The target was a Shedu immune nuclease family protein from Nostocaceae.

Target sequence: MSAFIGFYVPQIIRFNQIKHEFTFFGDFRADLAVGDSVNNTYCFIEFEDATEDSIFIEKGRSTSDWSPRFEHGFSQIIDWFWKIDDFKNTSLARSIFGSENIEFYGILVIGRDAFISPIDKARLNWRLNKVLVDSRKVICITFDQLARDMRDRLSLYPLIYETESEAEQNISTNESDLS

Starting minibinder sequence: MSKKEKKEKLKEIAKKLKELDIKIQETEKELIEIKEKGEKPDSEAHKKLDEYYKQFFSLAQELEEIMEEMQ

Folding the sequences together gives this model.
């Protein structure tokens, strides 16, 4: 999980800090915190549910409503931005993160994009890119998108494709024997 | 764990990930087809899919940890 966040937060280079159920100074809690303690960059992640109405609720022939689960998750990420910004550049931040100066990001994992209409996808993308808090956006990933991205990343690891690499190596060896 | 044991574990995890991915895609397709027919989604299929996602993410993280240990 932690290393796959690099697709969404490429600023995290080393995933050497992982903490489940991270508490923001006793006030809020993230399901997962991941980070790079060398460049002091951290990402806080909230997982909601993966139902067809997790982001939008259909209203018959009316425009879909934002779901309460989405609004809750969105607001939680914004509260995390507030708390970290409030404690950023303090000795307390140094005791927790190993540095007083940290860069941070927030991710909401929610819903399934296969169940979101093209119009509602446009509404979601606009909100995520235009509704900013202190020039920070909430990153939102659906569970099916996360699964696809993880699959794609796993396919890049040579050891997972060892059998394919061995077959390709054998084919290359046969071709070089033509000399 | 030895490098050889780590490689065998990676192969086992990769096989499980491929099997889970098939189940995930089949269940997603089933739910989409139900919605396209105008029927109500099966609550058991939603629960199964949530469980498959969690298992998939957990195994993928275990694989990533072993890969980092081998580097």
């Amino acid at each position: 999980m932690s290393a796959f966040i690099g697709f969404y937060v490429p600023q995290i280079i080393r995933f050497n800090q992982i903490k489940h159920e991270f508490t923001f100074f006793g006030d809020f809690r993230a399901d997962l915190a991941v980070g790079d303690s060398v460049n002091n960059t951290y990402c806080f992640i909230e997982f909601e549910d993966a139902t067809e109405d997790s982001i939008f609720i259909e209203k018959g022939r009316s425009t879909s409503d934002w779901s309460p689960r989405f609004e809750h998750g969105f607001s939680q990420i914004i509260d995390w931005f507030w708390k970290i910004d409030d404690f950023k550049n303090t000795s307390l931040a140094r005791s927790i993160f190993g540095s007083e100066n940290i860069e941070f990001y927030g991710i909401l994992v929610i819903g399934r994009d296969a169940f979101i209409s093209p119009i509602d996808k446009a509404r979601l993308n606009w909100r995520l890119n235009k509704v900013l808090v202190d020039s920070r956006k909430v990153i939102c990933i659906t569970f099916d998108q996360l699964a696809r991205d993880m699959r794609d990343r796993l396919s890049l690891y040579p050891l997972i494709y060892e059998t394919e690499s061995e077959a390709e190596q054998n084919i290359s060896t046969n071709e070089s024997d033509l000399s | 764990m030895s490098k050889k044991e780590k490689k065998e574990k990676l192969k086992e995890i990769a096989k499980k990930l491929k099997e889970l991915d098939i189940k995930i895609q089949e269940t997603e397709k089933e739910l989409i087809e139900i919605k396209e027919k105008g029927e109500k989604p099966d609550s058991e299929a939603h629960k199964k899919l949530d469980e498959y996602y969690k298992q998939f993410f957990s195994l993928a993280q275990e694989l990533e940890e072993i890969m980092e240990e081998m580097q």

Every structure and every effect on binding described here was computed, and none was measured.

The first candidate put serine in place of Asp21, a residue in the binder's first helix that lay against the target's Arg151 and formed a salt bridge with it. Versus the starting design, it was predicted to bind worse. It could not be placed reliably on the target, probably because a short, neutral serine cannot pair with arginine as a carboxylate does. Asp21 stayed.

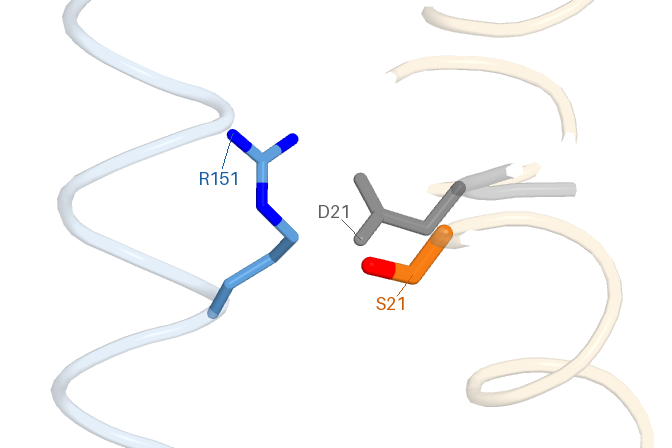
Serine (orange) in place of the binder's Asp21 (gray), with the target's Arg151 in blue. In every panel, a dashed line is a polar contact in that particular model; the text counts only contacts that most of the models share.

Farther along that helix, tyrosine went in place of Leu31, which had rested on the target's Phe115. Predicted binding was weaker than that of the current lead, still the starting design. No dependable binding geometry emerged, so it is only a guess that the larger, more polar ring fitted poorly in the leucine's space.

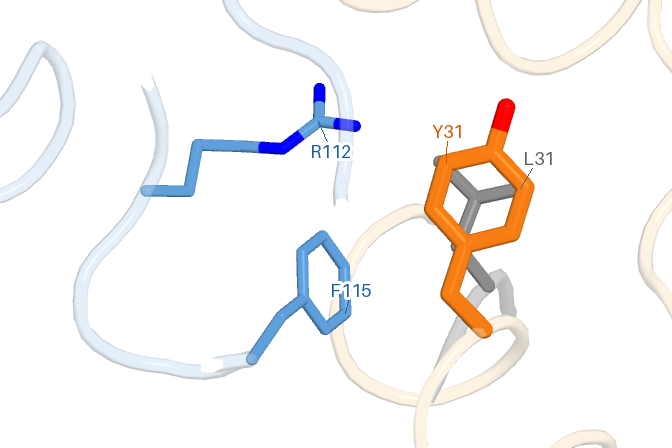
Tyrosine in place of Leu31, with the target's Arg112 and Phe115.

Three swaps came together next: asparagine in place of Lys11, arginine in place of Glu28 and lysine in place of Tyr53. Lys11 had no regular partner and Glu28 only grazed the target's Asp144, while Tyr53, on the second helix, sat among the target's Ala50, Phe143, Asp144 and Ala147. Carrying these, the binder was severely impaired in modelled binding, and its position became uncertain. Trading a well-packed ring for a charged chain was the likeliest cause, though no swap was tested alone.

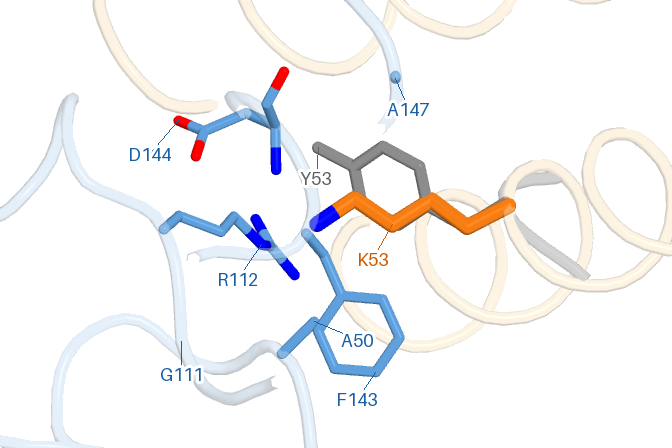
Lysine in place of Tyr53, laid onto the earlier design's pose, with the target's Ala50, Phe143, Asp144 and Ala147.

Isoleucine was then tried in place of Ala60, whose methyl group on the second helix met the target's Phe4. Against the current lead, this candidate was expected to bind worse. It settled into no clear arrangement, and a plausible reading is that the helix ran too close to the target here for a bulky, branched side chain.

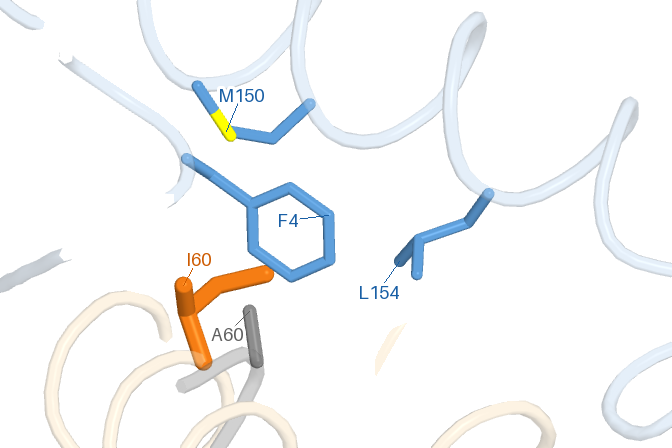
Isoleucine in place of Ala60, with the target's Phe4, Met150 and Leu154.

One turn away, methionine went in place of Phe56, which had brushed the target's Ala147 and Met150. Computed binding was weaker than the current lead's. The complex was poorly defined, and such light contacts hardly explain the loss, although the rigid ring may have supported the binder's own packing.

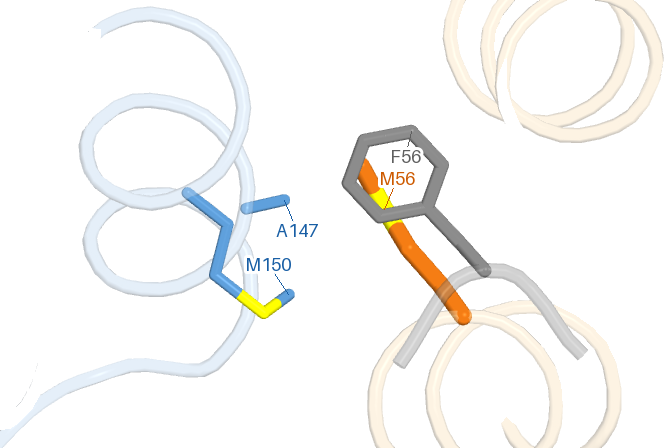
Methionine in place of Phe56, with the target's Ala147 and Met150.

Another candidate had proline in place of Lys11, a first-helix residue with no lasting hold on the target. With this swap, the binder was improved in predicted binding and became the current lead. Pro11 lay against the target's Thr163, while the binder's Leu63 lost touch with the target's Tyr157. Proline usually strains a helix, and this small exchange of contacts did not convincingly explain the gain.

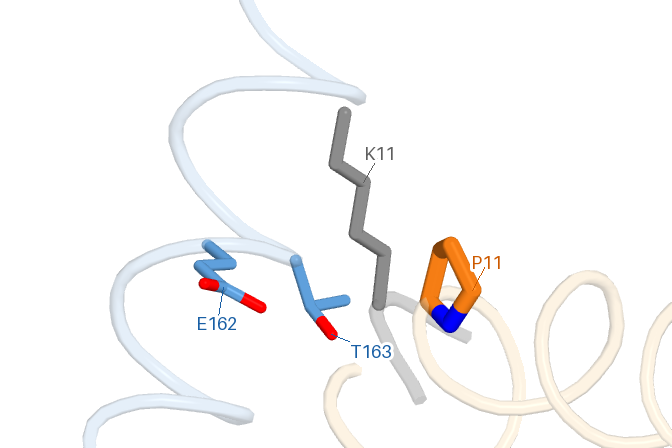
Proline in place of Lys11, with the target's Glu162 and Thr163.

On that background, arginine went in place of Gln25, which had leaned from the first helix onto the target's Arg151. Versus the current lead, it was predicted to bind about equally well, and it was not kept. Arg25 still lay along Arg151 despite their like charges, and the binder's Ala14 and Phe56 picked up the target's Leu159 and Met150, respectively. The packing may have offset the repulsion.

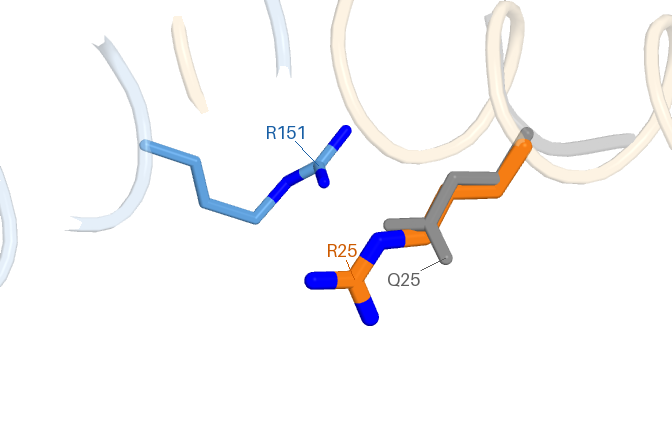
Arginine in place of Gln25, with the target's Arg151.

Next came tyrosine in place of Asp21, the salt-bridge partner of the target's Arg151. Modelled binding was far weaker than that of the current lead, with no trustworthy placement. Tyrosine removed the negative charge and added a large ring, which probably crowded the target helix as well.

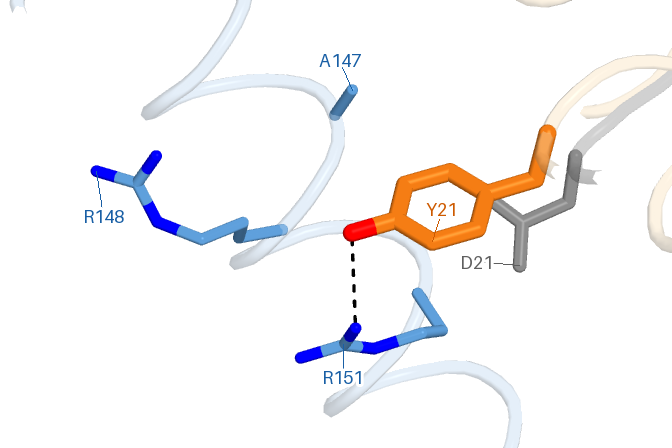
Tyrosine in place of Asp21, with the target's Ala147, Arg148 and Arg151.

Aspartate was tried in place of Gln25, the other binder residue lying against the target's Arg151. Carrying it, the binder was impaired in computed binding. Asp25 made no persistent contact with the target. Elsewhere the binder's Lys18 reached the target's Glu164 and its Lys35 hydrogen-bonded to the target's Phe115 backbone, but its Ile32 and Gln61 let go of the target's Ala114 and Ser2. Since arginine had been tolerated, reach seemed to matter more than charge at position 25, and aspartate was probably too short.

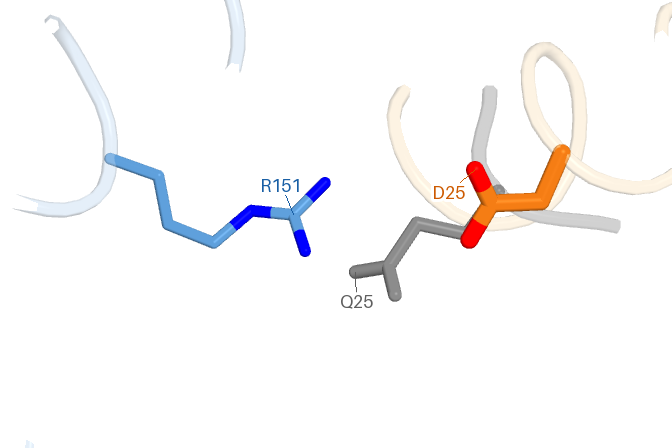
Aspartate in place of Gln25, with the target's Arg151.

Glutamine then went in place of Asp21, again changing the residue paired with the target's Arg151. Compared with the current lead, it was predicted to bind far worse, and its position could not be established. Glutamine can hydrogen-bond but has no charge. Taken with serine and tyrosine, this pointed to the carboxylate as what position 21 needed.

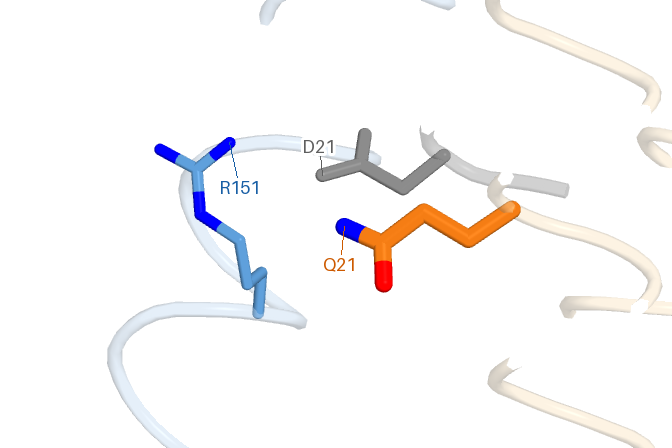
Glutamine in place of Asp21, with the target's Arg151.

The following candidate combined isoleucine in place of Leu17, threonine in place of Ile32 and asparagine in place of Asp50. On the first helix, Leu17 had skimmed the target's Leu154 and Ile32 had rested on its Ala114. On the second, Asp50 had just reached the target's Asp49 and Ala50. Predicted binding was stronger than the current lead's, and all three swaps were carried forward.

Asn50 now sat against the target's Asp49 and hydrogen-bonded to its Ala50 backbone. Ile17 behaved much as the leucine had, while Thr32 lightly touched the target's Arg112, against which the binder's Glu28 also settled. Replacing an acid beside another acid with a neutral amide was an attractive explanation, but the credit could not be separated.

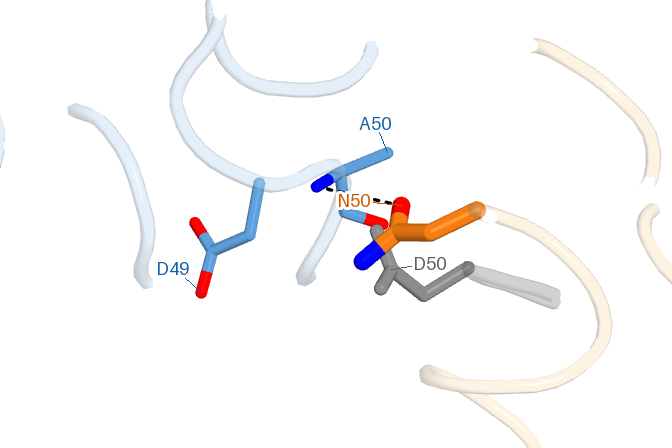
Asparagine in place of Asp50, with the target's Asp49 and Ala50.

Near the end of the first helix, tyrosine went in place of Lys35, which had formed a salt bridge with the target's Glu58 and touched its Phe115. With tyrosine, the binder was improved in modelled binding and became the current lead. The ring lay against the target's Glu52 and Phe115, with a hydrogen bond to the Phe115 backbone. The binder's Lys18 also met the target's Ile160 and its Thr32 hydrogen-bonded to the target's Arg112, though its Phe56 left the target's Ala147. Aromatic packing with a backbone hydrogen bond was apparently worth more than this salt bridge.

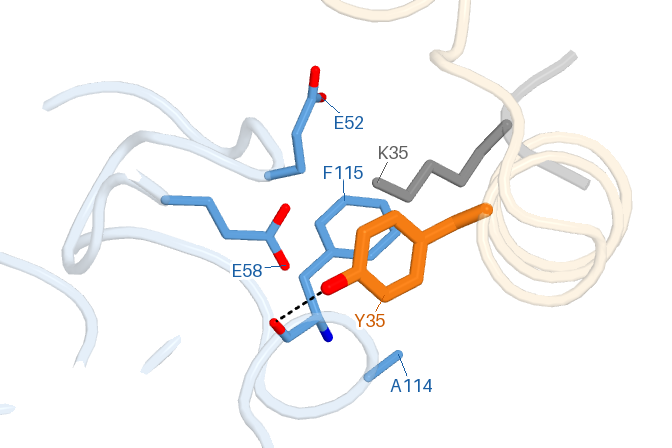
Tyrosine in place of Lys35, with the target's Glu52, Glu58, Ala114 and Phe115.

Late in the second helix, asparagine went in place of Met67, which had lain on the target's Tyr157. Versus the current lead, it was expected to bind about as well, and methionine was retained. Asn67 kept that contact and added a hydrogen bond to it, while the binder's Lys40 met the target's Glu52. The polar interaction may simply have made up for lost hydrophobic surface.

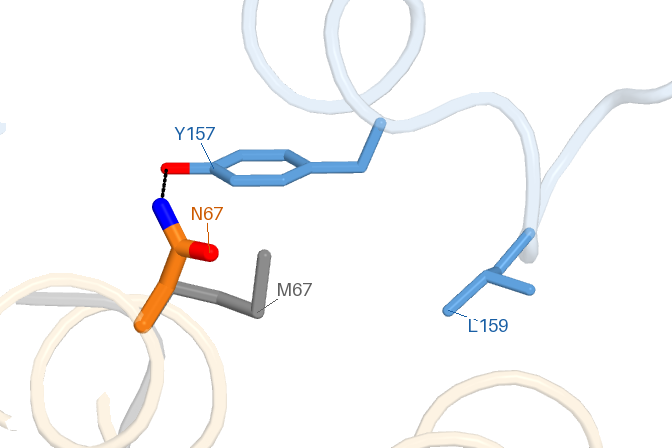
Asparagine in place of Met67, with the target's Tyr157 and Leu159.

The same helix then received tyrosine in place of Phe57, methionine in place of Glu65 and glutamine in place of Met70. Phe57 had occupied a hydrophobic pocket formed by the target's Phe47, Phe143, Leu146, Ala147 and Met150. Glu65 had touched the target's Ile18, and Met70 had no consistent partner. Computed binding was weaker than that of the current lead.

Tyr57 shifted away from the target's Phe143 and Ala147 toward its Phe4, Leu32 and Ile45, and Met65 spread along target residues Phe15 to Ile18. Other contacts formed along the helix, but the binder's Glu64 lost its hydrogen bond to the target's Tyr157. The helix seemed to have reseated less favorably, with no single swap clearly responsible.

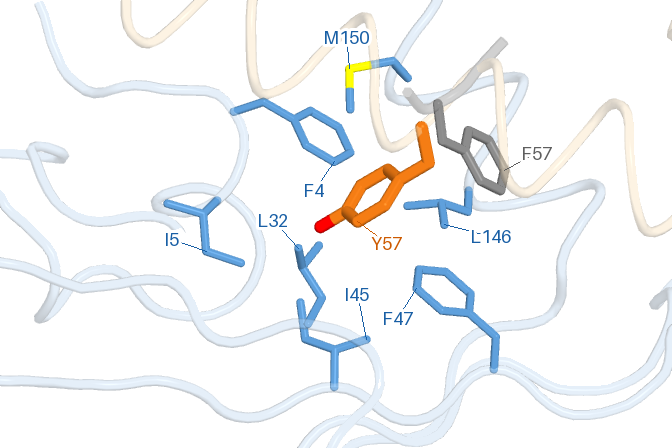
Tyrosine in place of Phe57, with the target's Phe4, Leu32, Ile45, Phe47, Leu146 and Met150.

Tyrosine in place of Phe57 was then tried alone in that pocket. Carrying it, the binder was essentially unchanged in predicted binding, and phenylalanine stayed. Tyr57 kept the pocket contacts, reached the target's Met1 and hydrogen-bonded to its Phe143 backbone. The hydroxyl thus seemed tolerated, suggesting that the previous loss came from the other swaps or from the combination.

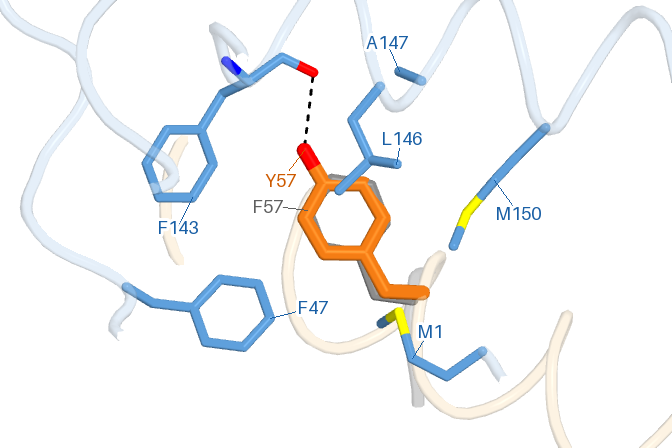
Tyrosine in place of Phe57, with the target's Met1, Phe47, Phe143, Leu146, Ala147 and Met150.

A candidate spanning both helices had phenylalanine in place of Lys18, lysine in place of His46 and isoleucine in place of Gln61. Lys18 had touched the target's Ile160, and Gln61 its Met1 and Ile18. His46 had nestled against the target's Thr51 and Phe115 and hydrogen-bonded to its Glu52. Against the current lead, this candidate was predicted to bind far worse. The binder took up a different pose, with Phe18 among the target's Phe4, Ile5, Leu32 and Ile45, and with Lys46 and Ile61 disengaged. The new ring may have drawn it there, or the lost contacts may have released it.

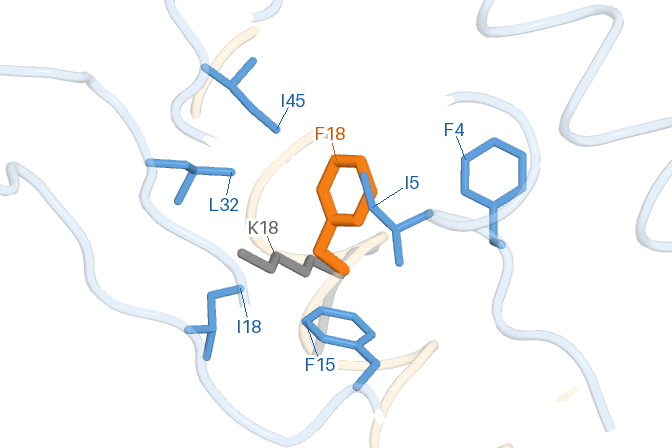
Phenylalanine in place of Lys18, with the old binder laid onto the new pose, beside the target's Phe4, Ile5, Leu32 and Ile45.

Another set put valine in place of Leu31, alanine in place of Lys40 in the connecting loop, and methionine in place of Leu49 in the second helix. All had made only glancing contacts, Leu31 with the target's Arg112 and Phe115, Lys40 with its Glu52, and Leu49 with its Arg112. Modelled binding was weaker than the current lead's. Yet Val31 sat more firmly on Phe115 and Met49 on Arg112, while Ala40 still grazed Glu52, so the contacts did not explain the result.

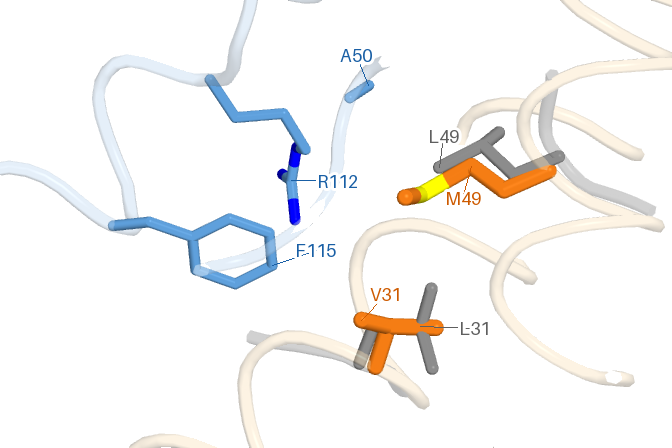
Valine in place of Leu31 and methionine in place of Leu49, with the target's Ala50, Arg112 and Phe115.

Lysine was also put back in place of Pro11, which by then had no stable contact with the target. With this reversal, the binder was about unchanged in predicted binding, and proline remained. Lys11 found no partner either, although the binder's Tyr35 gained a hydrogen bond to the target's Glu58. Whatever proline had offered earlier seemed unnecessary in this background.

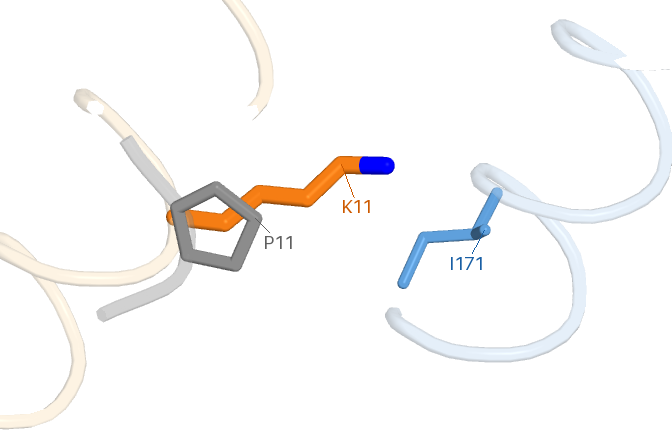
Lysine in place of Pro11, with the target's Ile171.

The best design overall was therefore the one that introduced Tyr35, on top of Pro11, Ile17, Thr32 and Asn50. It had a confidently modelled interface and was predicted to bind far better than the starting design.

Final sequence: MSKKEKKEKLPEIAKKIKELDIKIQETEKELTEIYEKGEKPDSEAHKKLNEYYKQFFSLAQELEEIMEEMQ

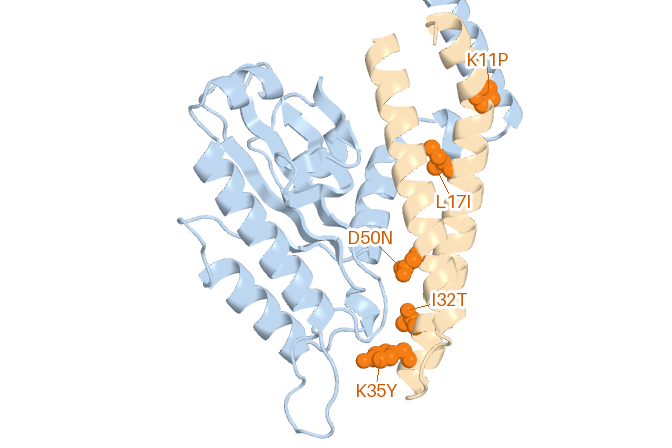
The whole final complex, with the target in pale blue, the binder in pale orange and the side chains that differ from the start as orange spheres.

For this target, the predictions favored an aspartate at binder position 21 to pair with the target's Arg151, and a side chain at 25 long enough to lie along that arginine. On the second helix they favored aromatic residues: Tyr53 against the target's Ala50, Phe143 and Ala147, phenylalanine over methionine at 56, and either phenylalanine or tyrosine at 57 in the hydrophobic pocket. A small Ala60 suited the approach to the target's Phe4, and the binder's Glu64 engaged the target's Arg153 and Tyr157, though it was never varied.

Around the target's Asp49 to Glu52 loop and its Phe115, the predictions favored side chains that both pack and hydrogen-bond, most clearly the binder's Tyr35 and, less certainly, its Asn50 and His46. Binder position 67 accepted methionine or asparagine, and position 11 ultimately accepted proline or lysine. The swaps to avoid, by these predictions, were a neutral residue at 21, aspartate at 25, tyrosine at 31, branched bulk at 60 and, judging only from combined swaps, lysine at 53 or a large hydrophobic residue at 18.